# Side-chain swaps in a minibinder against a HAD family phosphatase

The target is a HAD family phosphatase from Eubacteriales, possibly a single domain of it.

Target sequence: MDVKLIALDLDGTTLNSENELTENTKAALTEAARRGIQVVPVTGRCYSALPQELLNLDDGNCVHYAVTSNGAEIRKADTGEILYQNYIDPIGIGEIKKVLYKKDIMTEVYVKGNAHIEKCYYDKVQAGRISYRGRDYVLSTRVPVRGALNLLDVHNHKIEKVAVYFKPGSPQSRIKEEFEAIEHAHVTSSGRNNIELIAEGCSKAKTLEVLCEKLNLTMSQVMAMGDSKNDLEMLDAAGLSIAMGNAESEVKYRADHLTTSNDQDGVAEAINKYIVQ

Starting binder: SFTTLEEYYVKFKILLEAVNDDPVEEHKKQGLKQAKKIAKNKGKTLSDDQEKKIDKLSEKAMEEAIEAKENGETEKIKDIAEKYFNKILDVI

Structure prediction before any mutation:
Amino acid sequence: MDVKLIALDLDGTTLNSENELTENTKAALTEAARRGIQVVPVTGRCYSALPQELLNLDDGNCVHYAVTSNGAEIRKADTGEILYQNYIDPIGIGEIKKVLYKKDIMTEVYVKGNAHIEKCYYDKVQAGRISYRGRDYVLSTRVPVRGALNLLDVHNHKIEKVAVYFKPGSPQSRIKEEFEAIEHAHVTSSGRNNIELIAEGCSKAKTLEVLCEKLNLTMSQVMAMGDSKNDLEMLDAAGLSIAMGNAESEVKYRADHLTTSNDQDGVAEAINKYIVQ
Amino acid sequence: SFTTLEEYYVKFKILLEAVNDDPVEEHKKQGLKQAKKIAKNKGKTLSDDQEKKIDKLSEKAMEEAIEAKENGETEKIKDIAEKYFNKILDVI
Repeated sequence: MDVKLIALDLDGTTLNSENELTENTKAALTEAARRGIQVVPVTGRCYSALPQELLNLDDGNCVHYAVTSNGAEIRKADTGEILYQNYIDPIGIGEIKKVLYKKDIMTEVYVKGNAHIEKCYYDKVQAGRISYRGRDYVLSTRVPVRGALNLLDVHNHKIEKVAVYFKPGSPQSRIKEEFEAIEHAHVTSSGRNNIELIAEGCSKAKTLEVLCEKLNLTMSQVMAMGDSKNDLEMLDAAGLSIAMGNAESEVKYRADHLTTSNDQDGVAEAINKYIVQ
Repeated sequence: SFTTLEEYYVKFKILLEAVNDDPVEEHKKQGLKQAKKIAKNKGKTLSDDQEKKIDKLSEKAMEEAIEAKENGETEKIKDIAEKYFNKILDVI
């Protein structure tokens, strides 16, 4: 197997449970990059939420490209230059707005490389009054705005992703069905109490394939690592797929190989086994 | 670090323990996928006959494991997985 690109999910894969990039993982990624292998984050995070430690590895010589917002964009890691975009169709934005109309639901709008949250929810998170979002993560990565849903009107052709988060125990199946009935957006999920909407036909895998084409590579030359169902299409398409030890059962079954968990440096272990040896 | 047999066994157990509509069909699909990758690494392409044999072996493997589990013979499951893993490699 001749690996030319390592595709990495971030949360639950490259980052540990403390949202840290460990020294062992840094060393493994740097070694792979020094061997001429592309190290590419493929993540639900927007560009502004990418870990700076990752982008700054080896004085910025390790990571050159990122697939962000579940495949809505390819960005140059150092400048943020957009090399590819696949945004939600404005008709789909209209459909999303209809589902959200008069609903009291935490909603995030991903546009221009930022994840925007309504200020009232941001303030509740800051005050410790929201139990279903990580406080430090929200405060460090989200942009509080007044009228966050108005961004869907102002930027209706540039929306990377819309995410909604449900209070635990709330009935969410009806709202999920309403979103799934939308014809001009694709529903995915990164967790148990959230729904994410991206462009119809958009995925981590499809956008990674676009990047590979730009680099004169094929998916058969990719080693992909992930932990959740939104990684499955990418793992299936990669020439070498690795499931994290903390991965969902279906992800573990579908991947070629297993590694240790994100809290046991599973990314470093896989790189050492299949790249460095 | 996992070996190829060890990984086959872990995935085999996942399907047996999961709430899955059709664990036999899923095992056949993934078994054929992996066999094609092994053949490609050897510079080969599986024939139609090889694919049919691998599908049948994967089917028998999961059926025997389900039967063993239903009969309370869970100690046999590792031996069943190893038996069929080796038989599939022989076909490739």

None of these binders has been made or assayed; all structures and binding effects are predictions.

## Contacts around target Arg254, Asp256 and Leu258

Step 1. Within the binder, the V10L+Q30H change greatly decreases predicted affinity relative to the template, meaning the best design so far, here the starting one. In the template, binder Val10 on helix 1 rests against target Leu258, and binder Gln30 on helix 2 lies against target Arg254. The variant has no reliable placement on the target, so its contacts cannot be read. This step alone cannot divide the loss between the swaps.

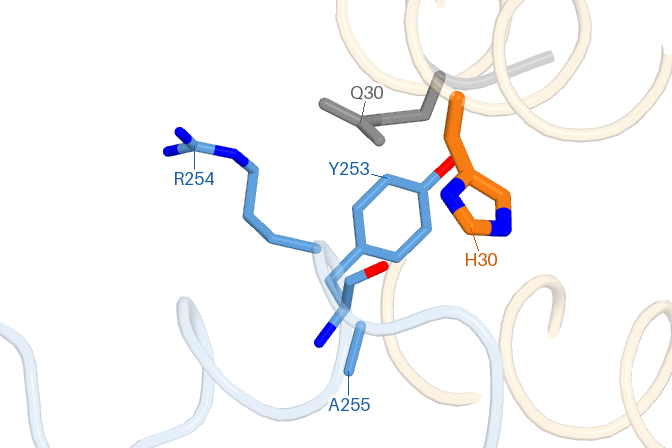
The Q30H swap near target Tyr253, Arg254 and Ala255, with the old side chain gray, the new one orange and target residues blue. In every panel, a dashed line is a polar contact in that particular model; a bond that most other predictions lack is treated as absent in the text.

Step 2. Here's the takeaway for Q30H alone: predicted binding deteriorates. The model again cannot place the binder with confidence. A rigid imidazole may fit beside target Arg254 less readily than flexible glutamine. The loss is smaller than in step 1, which suggests that V10L adds harm of its own there. Neither swap is kept.

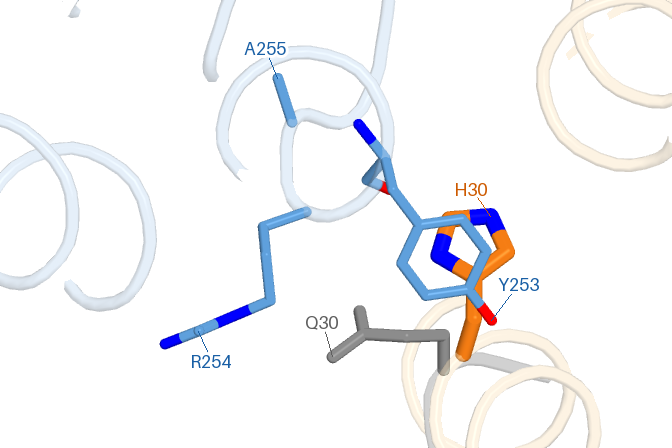
Q30H on its own, beside target Tyr253, Arg254 and Ala255.

Step 3 evaluates K37H. This binder is predicted to bind about as strongly as the template. Binder Lys37, on helix 2, lies against target Asp256, forms a salt bridge with it and hydrogen-bonds to the backbone of target Gly239. His37 only grazes target His257.

Elsewhere, binder Phe2 and Glu7 gain packing against target Thr259 and Leu258, respectively, while binder Ile14, Glu26 and Gln30 lose touch with target Lys252, Tyr253 and Arg254. Either the lysine's bonds are worth little or the new packing offsets their loss. The template is unchanged.

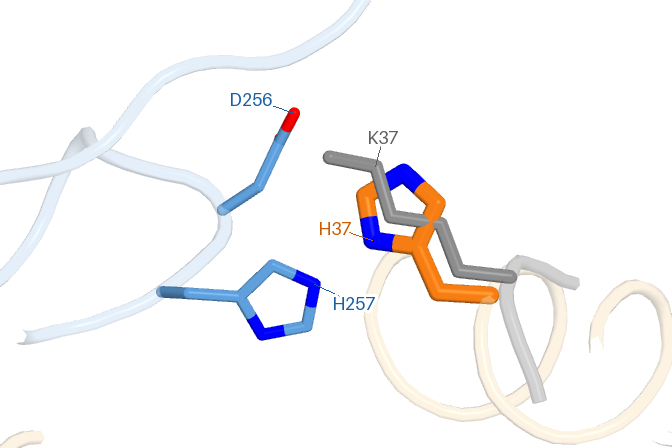
K37H near target Asp256 and His257, with the old binder laid onto the new pose.

Step 4. Consider Q30F. Relative to the template, the computed affinity of this binder is sharply lowered. Binder Gln30's contact with target Arg254 gives way to a complex too uncertain to interpret. Both histidine and phenylalanine fare worse here, so the site may be poorly suited to rings, especially a large nonpolar one. Gln30 stays.

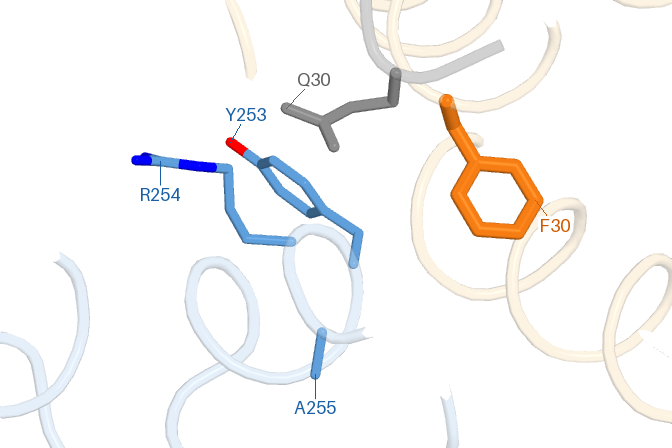
Q30F beside target Tyr253, Arg254 and Ala255.

## Helix 1 against target Tyr253 and the adjoining loop

Step 5. Carrying I14M, the binder is predicted to bind far worse than the template. Binder Ile14 nestles against Ser249, Lys252 and Tyr253 on a target helix, whereas the Met14 variant finds no dependable pose. Methionine is also hydrophobic, but it is longer and more flexible, so isoleucine's compact, branched shape probably matters. Ile14 is retained.

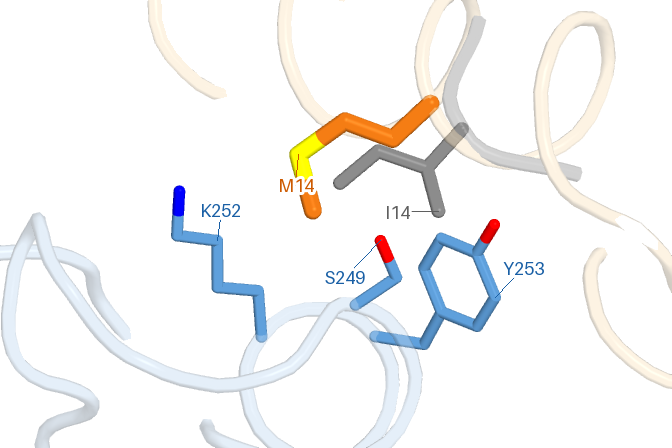
I14M with target Ser249, Lys252 and Tyr253.

Step 6. Within the binder, the K11R change decreases modelled affinity for the target. Binder Lys11 lies along target Tyr253 and hydrogen-bonds to the backbone of target Ala255 and Asp256. With Arg11, the binding mode is uncertain. Arginine preserves the positive charge, so the likely issue is geometry: its broad guanidinium may not fit where lysine's small ammonium group meets the backbone carbonyls. The swap is dropped.

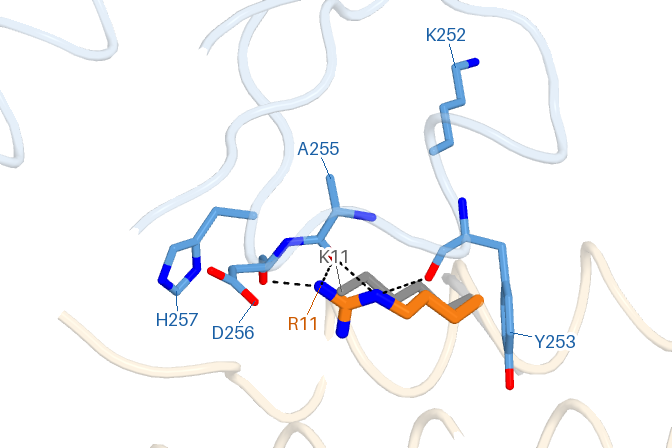
K11R among target Lys252, Tyr253, Ala255, Asp256 and His257.

Step 7. Here's the takeaway for E7L+K11H: predicted binding deteriorates severely. In the template, binder Glu7 sits against target His257 and hydrogen-bonds to it and to the backbone of target Leu258. The variant yields no trustworthy contacts to compare. A leucine side chain cannot make those hydrogen bonds, and histidine may be too short to replace binder Lys11, but their separate costs are unknown. Neither is carried forward.

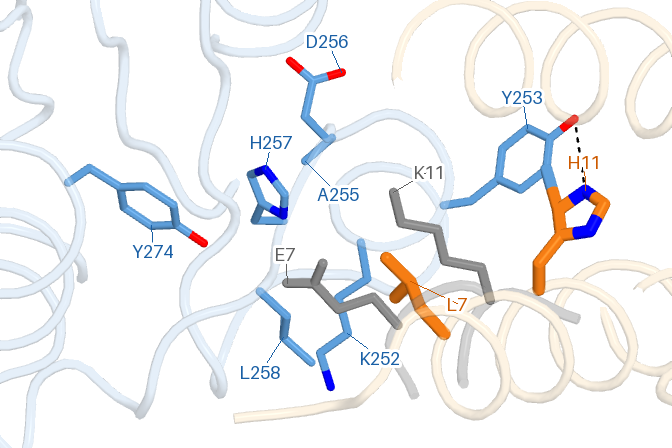
E7L+K11H with nearby target residues, including Tyr253, Asp256, His257 and Leu258.

## The target loop from Asp256 to Leu258

Step 8 evaluates K37R. This binder is predicted to bind more strongly than the template. Binder Arg37 keeps the packing and salt bridge with target Asp256 and adds contact with target His257, while giving up the hydrogen bond to target Gly239.

Binder Phe2 now meets target Thr259, and binder Lys33 hydrogen-bonds to the backbone of target Arg254. Meanwhile, binder Gln30 leaves Arg254, and binder Gln34 loses its hydrogen bond to Asp256. Since the charge is unchanged, the gain may come from broader packing on the loop or from these neighbouring shifts. K37R enters the template.

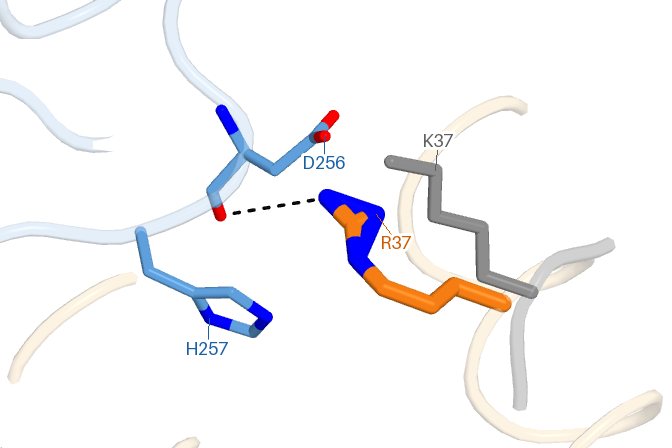
K37R near target Asp256 and His257, with the old binder superimposed on the new pose.

Step 9. Consider V10I+R37I. Relative to the template, the expected affinity of this binder is raised. Binder Ile10 touches target Leu258 just as valine does. Binder Ile37 still rests against target Asp256 but loses the salt bridge and the contact with target His257.

Isoleucine adds a carbon at position 10 while keeping valine's beta branching, which leucine lacks, and so may fit more snugly. Neither swap is tried alone, so neither can take the credit. As in step 3, the salt bridge from position 37 appears dispensable. Both swaps join the template.

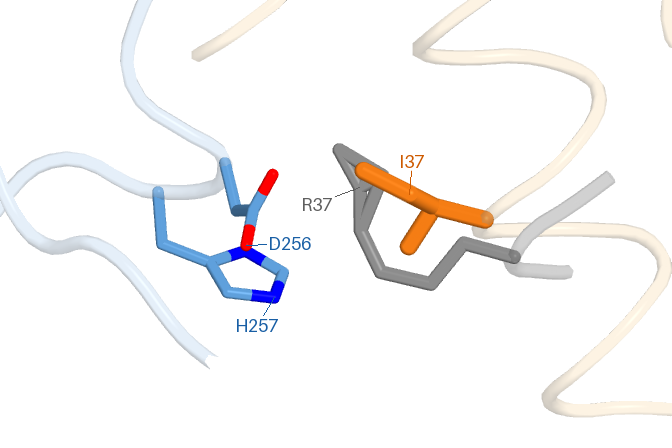
The R37I swap beside target Asp256 and His257.

## Charged residues of helix 1

Step 10. Carrying K11L, the binder is expected to bind much worse than the template. In this template, binder Lys11 contacts target Tyr253 and hydrogen-bonds to the backbone of target Ala255. The Leu11 variant cannot be positioned reliably. Leucine offers a nonpolar surface but no side-chain donor, which suggests that covering the tyrosine is not enough. Lys11 stays.

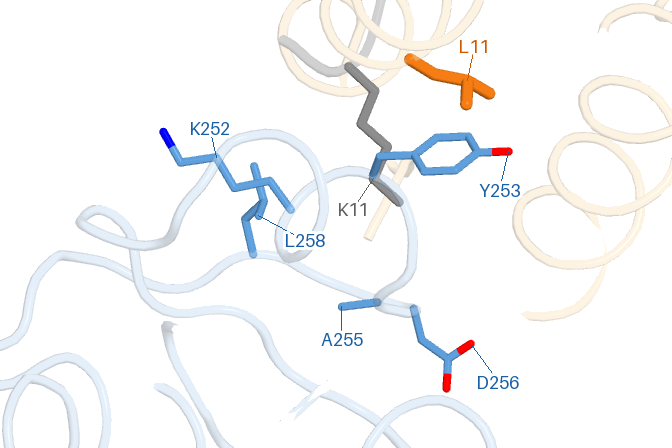
K11L among target Lys252, Tyr253, Ala255, Asp256 and Leu258.

Step 11. Within the binder, the K11F change greatly decreases predicted affinity. Phenylalanine could in principle stack on target Tyr253, but no convincing complex emerges, and the ring cannot replace lysine's hydrogen bond. Taken with arginine and leucine, this points to a need for a slender chain ending in a compact, charged donor. The template stands.

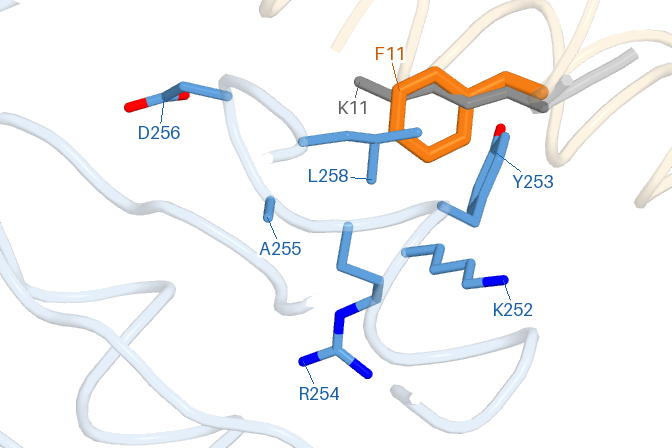
K11F with target Lys252 through Asp256, and Leu258.

Step 12. Here's the takeaway for E7Q: computed binding deteriorates steeply. Binder Gln7 still lies against target His257 and Leu258 and keeps the hydrogen bond to the Leu258 backbone, while binder Lys11 gains contact with Leu258. What disappears is the hydrogen bond to His257, along with the negative charge. The two side chains are nearly the same size, so the carboxylate itself seems important. Glu7 is retained.

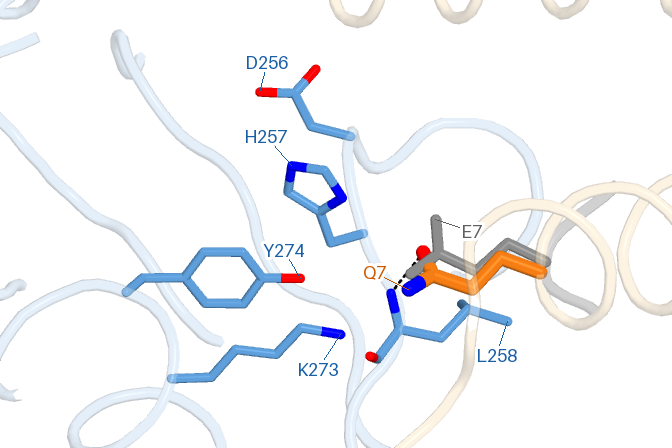
E7Q with target Asp256, His257, Leu258, Lys273 and Tyr274.

## Binder loops at the rim

Step 13 evaluates F2Y. This binder is modelled to bind about as strongly as the template. Like Phe2, binder Tyr2 leans on target Leu258 and Thr259 and hydrogen-bonds through its own backbone to target Lys273. The added hydroxyl finds no new partner, consistent with the ring and backbone doing the work. The template keeps Phe2.

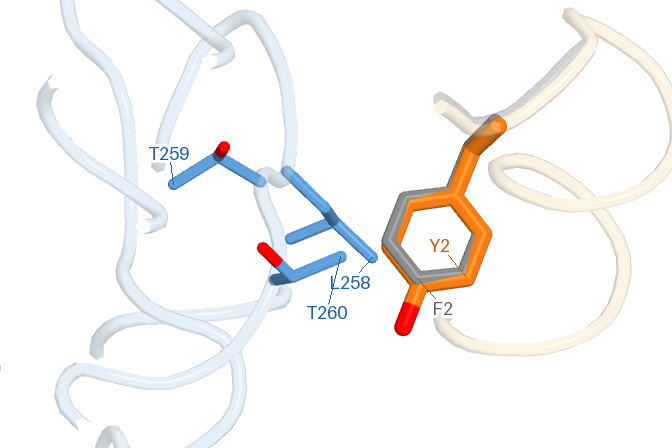
F2Y beside target Leu258, Thr259 and Thr260.

Step 14. Consider N20E. Relative to the template, the predicted affinity of this binder is raised. Binder Asn20, in the loop after helix 1, only brushes target Tyr253, and Glu20 makes no persistent target contact. Binder Lys11 gains packing against target Leu258, but that also happens with E7Q, so the contacts do not explain the gain. N20E is kept.

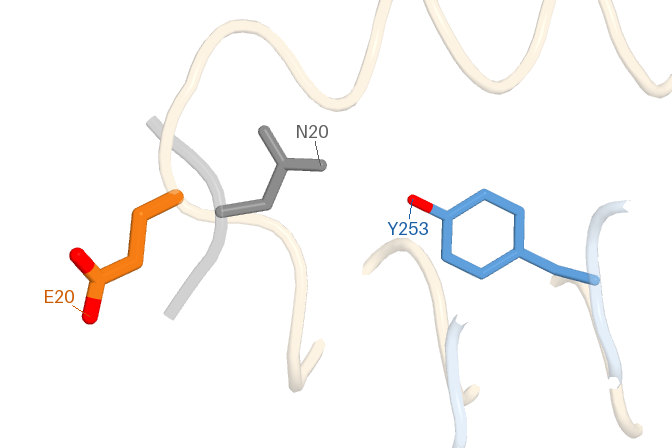
N20E with target Tyr253.

## The interface as a whole

The best design carries V10I+N20E+K37I relative to the start. It is predicted to bind far better than the starting binder, and its interface is modelled with confidence.

Final binder: SFTTLEEYYIKFKILLEAVEDDPVEEHKKQGLKQAKIIAKNKGKTLSDDQEKKIDKLSEKAMEEAIEAKENGETEKIKDIAEKYFNKILDVI

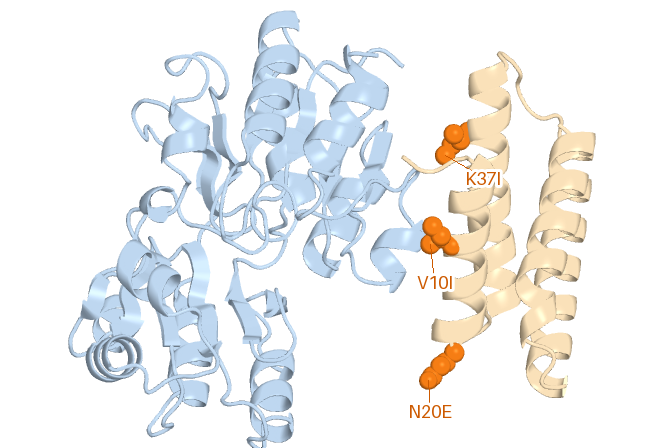
The whole final complex, with the target pale blue, the binder pale orange and the side chains changed by V10I+N20E+K37I as orange spheres.

The predictions favor a binder that covers target Tyr253 and Leu258 and hydrogen-bonds to the loop between them. Binder helix 1 appears to carry this interface. It needs a carboxylate at position 7 for target His257, lysine at 11 for the target backbone, and beta-branched hydrophobic residues at 10 and 14 for target Leu258 and the Tyr253 helix, respectively.

The binder's edges are more tolerant. Position 2 accepts phenylalanine or tyrosine, and glutamate is favored at 20 for unclear reasons. Position 37 does well with arginine, or with isoleucine alongside Ile10. The predictions argue against rings in place of Gln30, methionine at 14 and probably leucine at 10, and against replacing Glu7 or Lys11, even with their close chemical relatives.